# Substitutions in a minibinder against a bacterial DUF3703 domain-containing protein

Target, the DUF3703 domain-containing protein: MGRPTPELRDLLRSHLVKARSAERAGDHAQTWVLLEDAHVLSQPWAVWHIRVHAAMLRVGLRRCDRREVVGQVVRLLVAGPGSLTGWYPVGNTGRASVSATLPMPVRADLADVLRRSGH

Starting minibinder, 83 residues: MEEKIELAAKILREGFAKMSEEKKEEAEELIESIKTDDDFEVFLEFLYENGKGGPLVAGAAKLGEMYSDFEELSNVLLEVLRQ

In silico complex, binder last:
């Protein structure tokens, strides 16, 4: 099982920490921006991909968002295989409101980080 | 909320039950050493490699998202392992 570069791991970790802080501050828009970016960055690595969906599930539970919770449970179950096979939809934000199979544009700064980590 | 934690704990408990005693001892040592996110990442990789992949990691990751203090997290994980 491959691991992201130290740079990407630090960025993923920072995104999760900042998303949790934004959630506690009531900044829900920023929470999701951070988690969506983390999802895009995490998809190639099964363990990190699963971790990001766990964070999204927690936010959905705290906000009592039934659709998000159900969507995140499903995505938690398929994230590992998706990462290992490479069949994940590049650029997908991971939100329940977005089709789980929909490729989406990758913002240039995220694409640069992914390229430096071999993706 | 308590029901969601119980599901994650049940997934983990069932996964630990399938491990050899040697692997359970290794798991216990890893859990006891969780002090940073790097330590938790090592534990999740151990679970992925030794616990049939995704479901076990997902259960542990969910607990990691519900317990922000690594001391609390490790205590919950030890409680699950020892049941």
């Amino acid at each position: 099982m491959g691991r992201p570069t130290p740079e990407l791991r630090d960025l993923l970790r920072s995104h999760l920490v900042k998303a949790r802080s934004a959630e506690r501050a009531g900044d829900h828009a920023q929470t999701w921006v951070l988690l969506e970016d983390a999802h895009v960055l995490s998809q190639p690595w099964a363990v990190w991909h699963i971790r990001v969906h766990a964070a999204m599930l927690r936010v959905g539970l705290r906000r009592c968002d039934r659709r998000e919770v159900v969507g995140q449970v499903v995505r938690l179950l398929v994230a590992g295989p998706g990462s290992l096979t490479g069949w994940y939809p590049v650029g997908n934000t991971g939100r329940a409101s977005v089709s789980a199979t929909l490729p989406m544009p990758v913002r240039a700064d995220l694409a640069d980080v992914l390229r430096r980590s071999g993706h | 909320m308590e029901e969601k934690i119980e599901l994650a704990a049940k997934i983990l408990r069932e996964g630990f039950a399938k491990m050899s005693e040697e692997k359970k001892e290794e798991a216990e040592e890893l859990i006891e050493s969780i002090k940073t996110d790097d330590d938790f990442e090592v534990f999740l990789e151990f679970l992925y490699e030794n616990g049939k992949g995704g479901p076990l990691v997902a259960g542990a990751a969910k607990l990691g998202e519900m317990y922000s203090d690594f001391e609390e997290l490790s205590n919950v994980l030890l409680e699950v392992l020892r049941q």

The site on the target is almost entirely helical. It combines arginines (R3, R9, R13, R20, R51, R58 and R62) with nonpolar surface that includes A46, V47, W48, I50, A54, L57, L61, V69, V73, L76 and L84.

All structures and binding outcomes here are computed, not measured. Each mutant is built on the current lead and compared with it. The first lead is the starting design, which the model cannot place reliably on the target.

## L44K

Binder L44 sits in helix 3, and its partners are unknown without a reliable pose. The L44K mutant shows a loss in predicted affinity and is dropped. Its placement is also uncertain, so contacts cannot explain the cost of trading leucine for a positive charge.

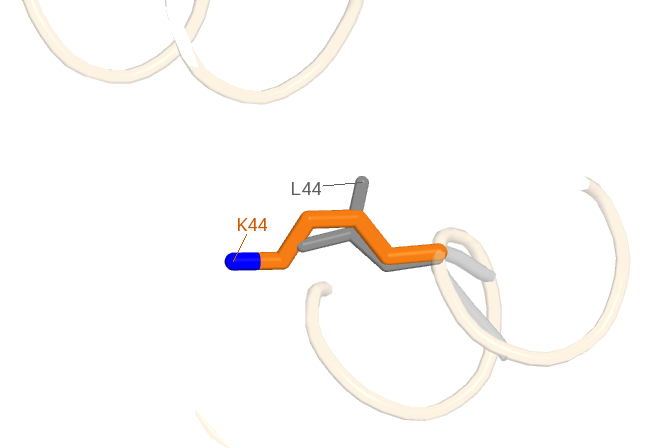
L44K, with the previous binder overlaid on the mutant's pose, the old side chain gray and the new one orange; target residues, blue in other close-ups, are too distant to appear. Each close-up shows one of several predicted models, with close polar atoms joined by dashes; some don't hold up in repeat predictions, and the text doesn't count them.

## D37G

This substitution removes an acidic side chain, with no assignable partners, from binder helix 3. For D37G, the model expects binding to fall. The pose stays unresolved, but glycine may loosen the helix, and losing a negative charge may matter against so basic a site.

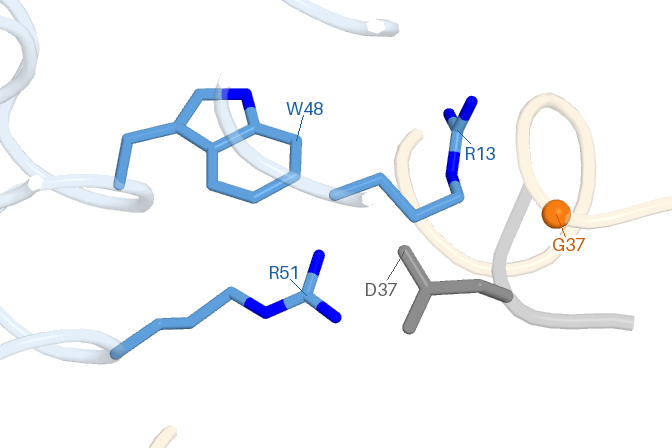
Binder D37G with target R13, W48 and R51.

## E45L

Binder E45, another helix 3 acid with undefined contacts, becomes leucine. Our calculations indicate that E45L disfavors complex formation. No dependable pose emerges, so weaker attraction to the target's arginines is only a possible cause.

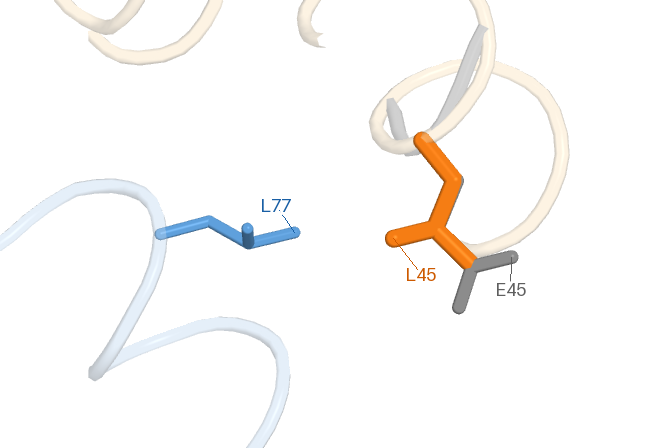
E45L with target L77, the previous binder overlaid on the mutant's pose.

## E65R

Here the charge is reversed at binder E65 in helix 4, whose partners are likewise unknown. The predicted effect of E65R on binding is negative. The complex remains ill-defined, though an added arginine could be repelled by those of the target.

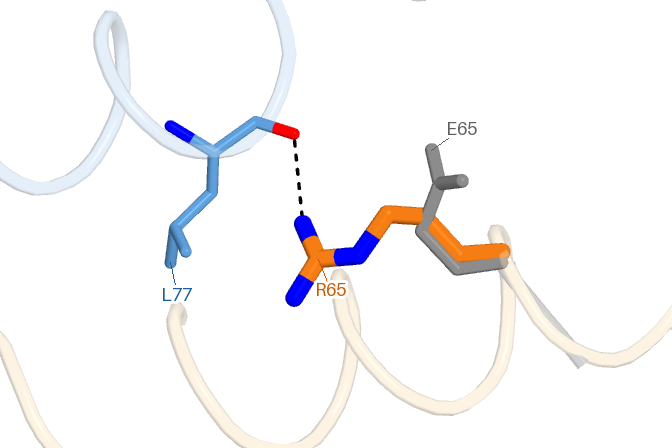
E65R with target L77, the previous binder overlaid on the mutant's pose.

## A61M

Binder A61, in helix 4 and without established contacts, becomes the much longer methionine. With A61M in place, the binder is expected to bind worse. There may be too little room for it, but the modelled geometry is too uncertain to tell.

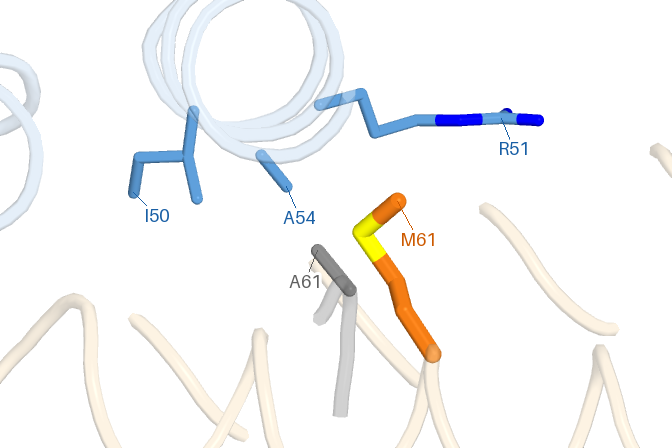
Binder A61M with target I50, R51 and A54.

## D38L/A58E

This mutant removes an acid from binder helix 3 and adds one to helix 4, at positions with no known partners. D38L/A58E gives a loss in predicted affinity. It has no trustworthy pose, and the effects of the two substitutions cannot be separated.

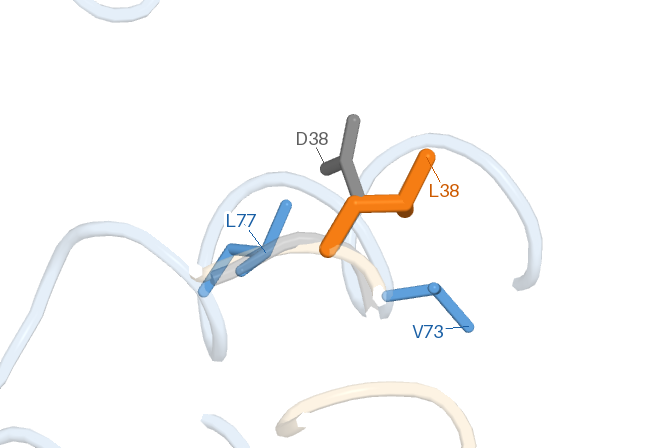
D38L with target V73 and L77, the previous binder overlaid on the mutant's pose.

## A9K/A61M

A lysine at binder A9 in helix 1 accompanies the methionine at A61; neither alanine has defined contacts. For A9K/A61M, the model expects binding to fall, so the starting design remains the current lead. Placement is again unreliable. A61M is unfavorable alone, and A9K does not rescue it.

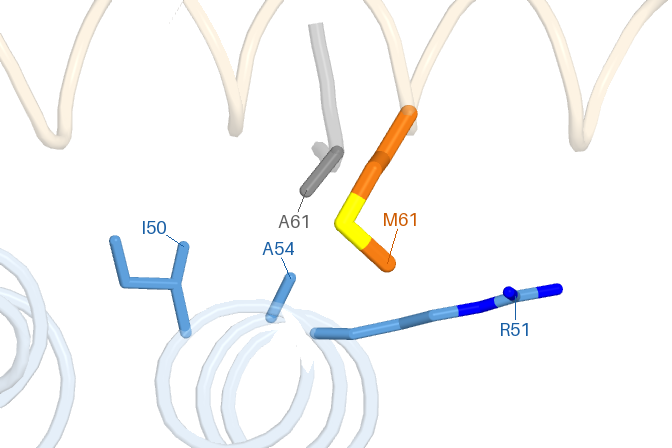
The A61M substitution of A9K/A61M with target I50, R51 and A54.

## K4Y/M19F

Aromatic residues replace binder K4 in helix 1 and M19 in a loop, neither of which has assignable partners. Our calculations indicate that K4Y/M19F strongly favors complex formation, and it becomes the current lead.

The binder now adopts a well-defined pose. Its Y4 rests against target L57 and L61, nonpolar surface that suits a ring, while F19 makes no consistent contact with the target. The tyrosine may help at the interface, or the phenylalanine may steady the binder's own fold, but this mutant cannot assign the credit.

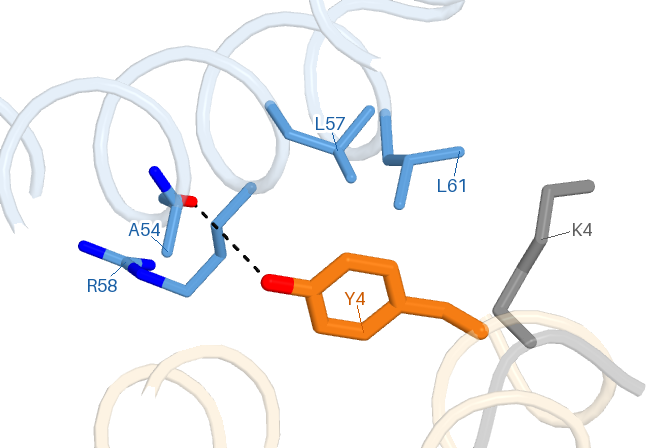
Binder K4Y with target A54, L57, R58 and L61.

## Y4I/V57A

Binder Y4 lies against target L57 and L61, and binder V57 in helix 4 meets target I50. Both become smaller. The predicted effect of Y4I/V57A on binding is negative, and the pair is not kept.

I4 retains only target L61, and A57 just grazes target I50. Elsewhere, binder Y48 gains contact with target I50 and G80, while binder E65 loses its packing against target R58. Shorter reach at either substituted position could account for the loss.

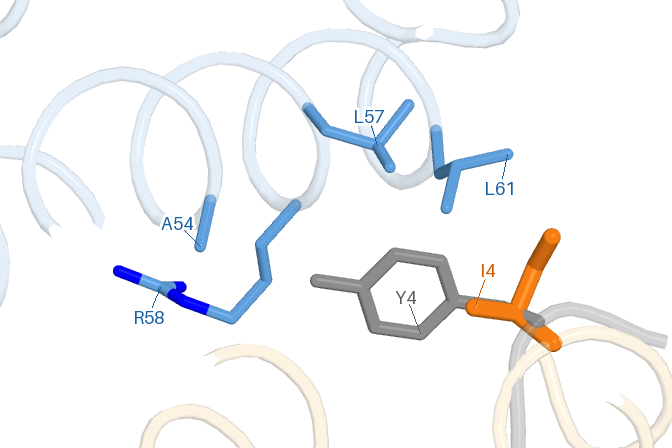
Binder Y4I with target A54, L57, R58 and L61.

## A9K/V57A

Binder A9, which has no regular target partner, becomes lysine, and V57, which contacts target I50, is again shortened. With A9K/V57A in place, the binder is expected to bind far worse, and the lead is unchanged.

The model can no longer place the binder reliably. Both mutants containing V57A do poorly, which suggests that the valine matters, but neither isolates it. Lysine at position 9 could also disturb the binder's fold.

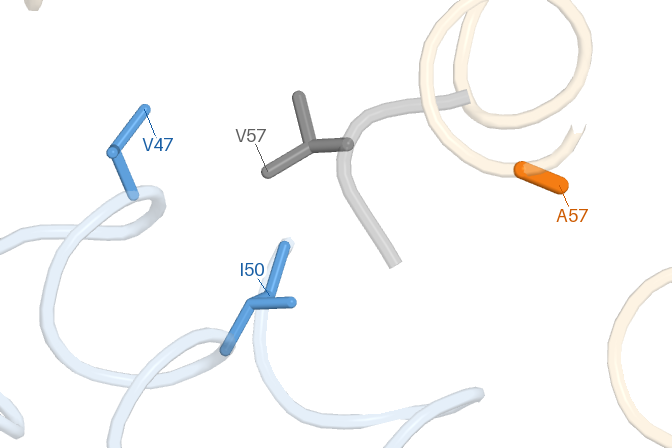
V57A with target V47 and I50, the mutant overlaid on the earlier design's pose.

## P55K

Binder P55, in helix 4, has no persistent contact with the target and is replaced by lysine. The P55K mutant shows a large gain in predicted affinity and becomes the current lead.

K55 does not steadily engage the target either. Binder E45 gains contact with target V47 and loses its salt bridge to target R3, while binder Y48 leaves target L84. These shifts do not readily explain the gain. Proline lacks the backbone NH used in helical hydrogen bonds, so replacing it may let helix 4 form or seat better.

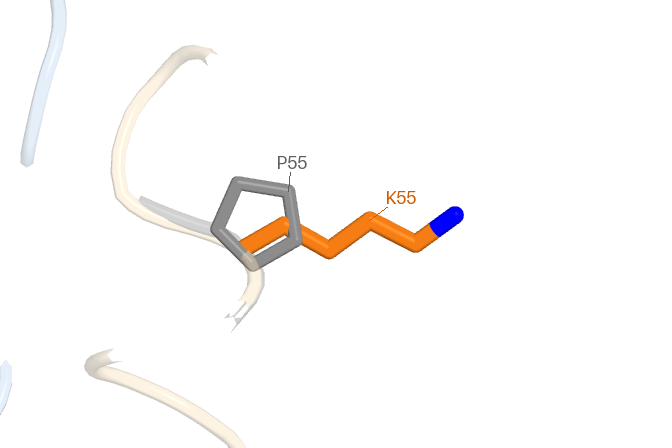
Binder P55K, with no target residue near enough to be drawn.

## M1W/Y48Q

At the binder's N terminus, M1 lies against target L61 and R62, while Y48 in binder helix 3 covers target A46 and V47. For M1W/Y48Q, the model expects binding to fall sharply, and neither substitution is kept.

The defined pose is lost. Glutamine may be a poor replacement for a ring on a nonpolar patch, tryptophan may be too bulky at the terminus, or both may contribute.

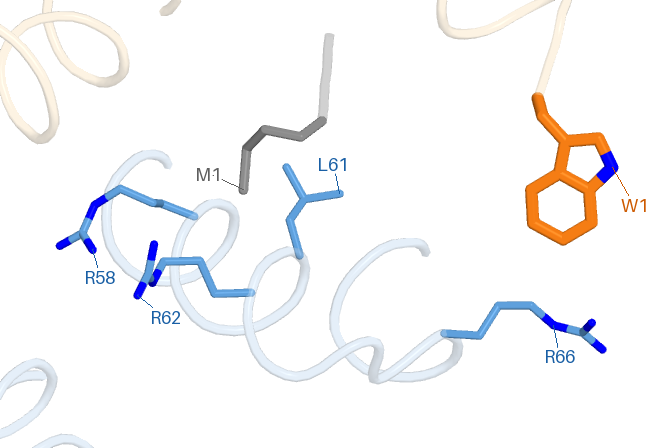
M1W with target R58, L61, R62 and R66, the mutant overlaid on the earlier design's pose.

## K62V

Binder K62 in helix 4 leans on target L57 and is changed to valine. Our calculations indicate that K62V favors complex formation, and it joins the current lead.

V62 only brushes target A54, L57 and L76, so extensive new packing is an unlikely explanation. More probably, it helps to remove a positive charge from nonpolar surroundings on an arginine-rich target.

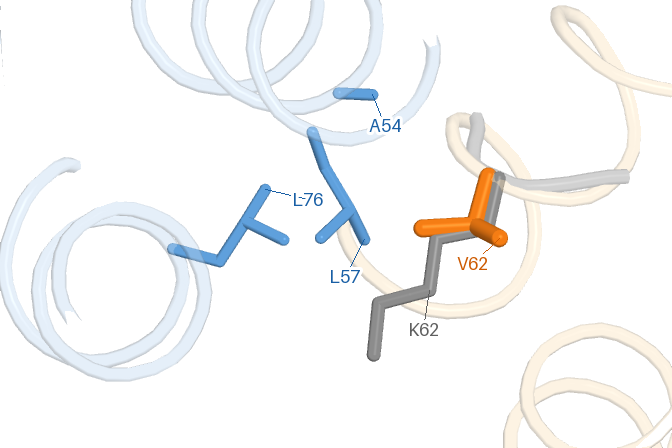
Binder K62V with target A54, L57 and L76.

## Y48H

Binder Y48, still over target A46 and V47, becomes histidine. The predicted effect of Y48H on binding is roughly neutral, and the lead keeps tyrosine. H48 preserves both contacts and also reaches target L84, suggesting that a smaller flat ring covers this patch adequately.

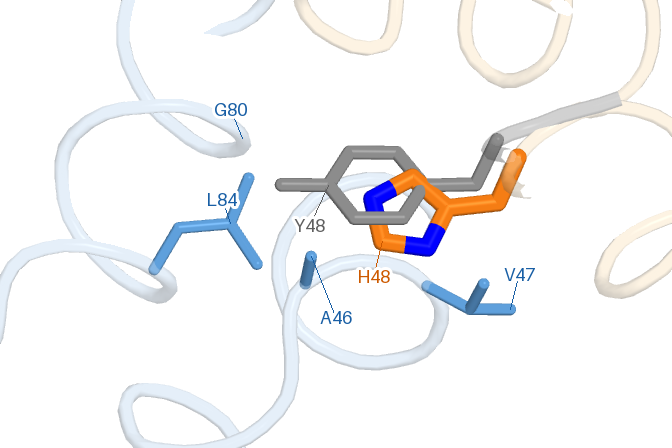
Binder Y48H with target A46, V47, G80 and L84.

## D37L/L44E

In binder helix 3, D37 lies against target R13 and forms salt bridges with R13 and R51, while L44 contacts target V47 and R51. With D37L/L44E in place, the binder is expected to bind worse, and the pair is dropped.

L37 touches both arginines but cannot pair with their charges. E44 keeps target V47 and makes its own salt bridge to target R51. Binder E41 also loses its bridge to target R13, and binder A61 its contact with target R51. The relocated acid apparently fails to replace the original network, though either substitution could be responsible.

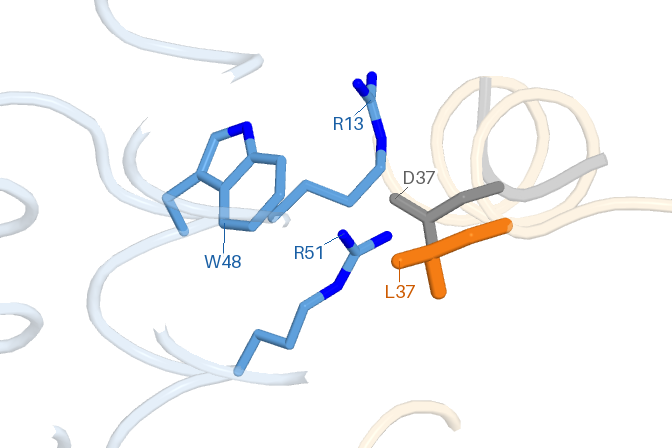
Binder D37L with target R13, W48 and R51.

## M66F

Binder M66 in helix 4 makes only glancing contact with target R58 and L61. The M66F mutant is near parity in predicted affinity, so methionine stays. F66 sits more fully against both residues, but the added contact brings no evident benefit, perhaps because this position is peripheral.

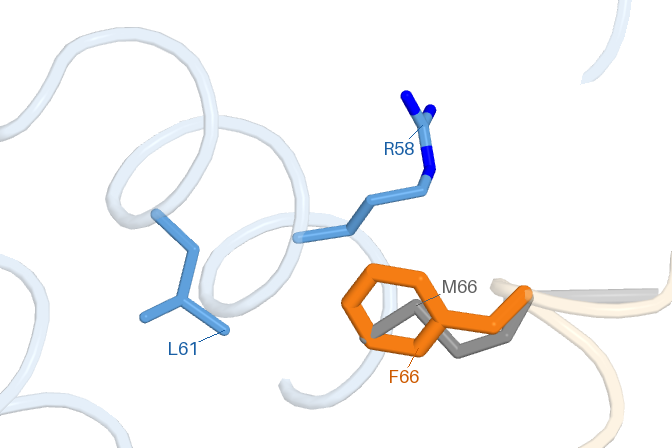
Binder M66F with target R58 and L61.

## D37W

Tryptophan replaces binder D37, the salt-bridge partner of target R13 and R51. For D37W, the model expects binding to fall, and aspartate is retained.

W37 still touches target R13, but both bridges disappear, as does one between binder E41 and target R3. Since tiny glycine and bulky tryptophan are each unfavorable here, the missing charge is a likelier cause than size.

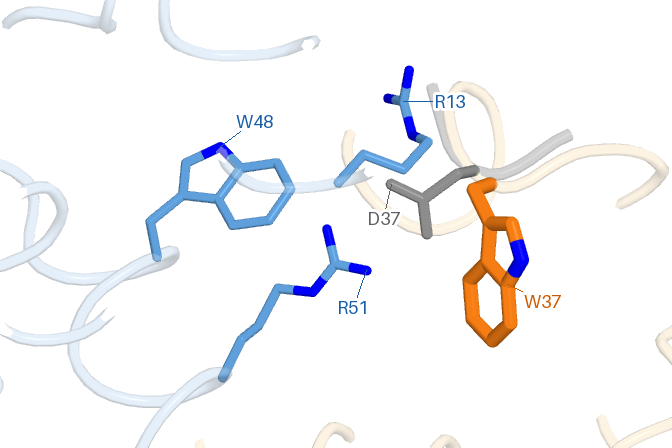
Binder D37W with target R13, W48 and R51.

## Y4K

Binder Y4, now against target L61, V69 and V73, returns to its original lysine. Our calculations indicate that Y4K is about neutral toward complex formation, and the lead keeps tyrosine.

K4 contacts target L61 and V73, presumably through its long aliphatic stem. The ring therefore seems dispensable in this background. M19F may have contributed to the earlier gain from K4Y/M19F, though it is never tested alone.

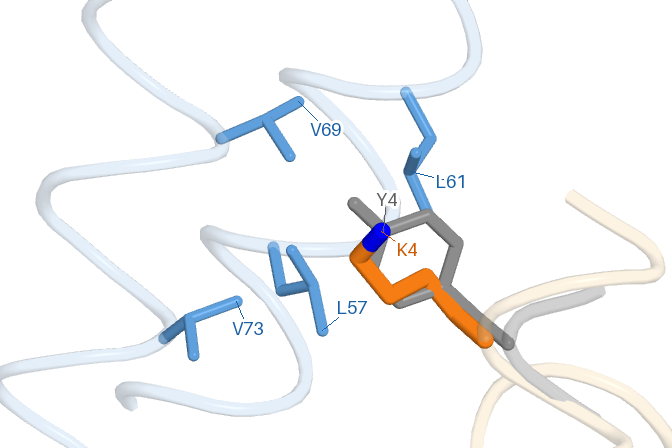
Binder Y4K with target L57, L61, V69 and V73.

## K4Y/M19F/P55K/K62V

The best design overall carries these four substitutions. It has a confidently modelled interface and is predicted to bind far better than the start.

Final sequence: MEEYIELAAKILREGFAKFSEEKKEEAEELIESIKTDDDFEVFLEFLYENGKGGKLVAGAAVLGEMYSDFEELSNVLLEVLRQ

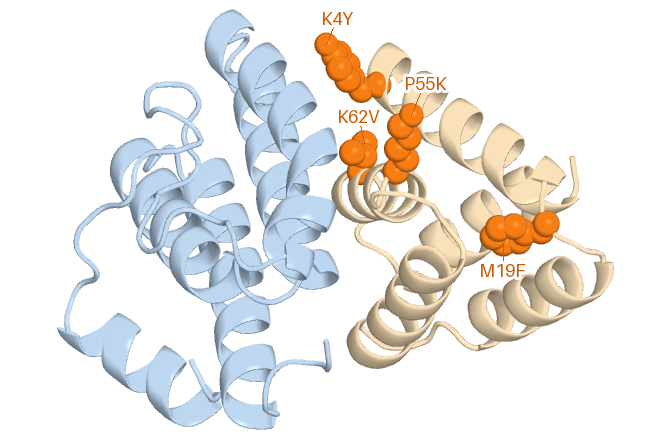
The final complex, with the target pale blue, the binder pale orange and the side chains that differ from the start as orange spheres.

## What the predictions favor

The models favor acids facing the target's arginines. On binder helix 3, D37 pairs with target R13 and R51, and D38 with target R9 and R13. Binder E41 bridges to target R3, R9 and R13 and hydrogen-bonds to target W48. On helix 4, binder E65 pairs with target R20 and R58. Single substitutions support keeping D37, E65 and also E45, which lies against target R3 and V47, although the evidence for the last two comes from designs with uncertain poses.

Between these acids, the predictions favor nonpolar side chains of fitting size. Binder F40, L44, V57 and A61 together cover target V47, I50 and R51, and binder A58 meets target L76. Binder position 48 accepts a tyrosine or histidine ring over target A46 and V47. Near target L61, the binder supplies M1 and a long side chain at position 4, either tyrosine or lysine. Positions with little direct contact matter too: lysine is preferred to proline at binder 55, and valine to lysine at 62.

The predictions argue against removing the interface acids, putting positive charge at binder 44, 62 or 65, enlarging A61 to methionine, or leaving proline at 55. Shortening binder V57 and introducing M1W or Y48Q also look risky, though each is seen only alongside another substitution.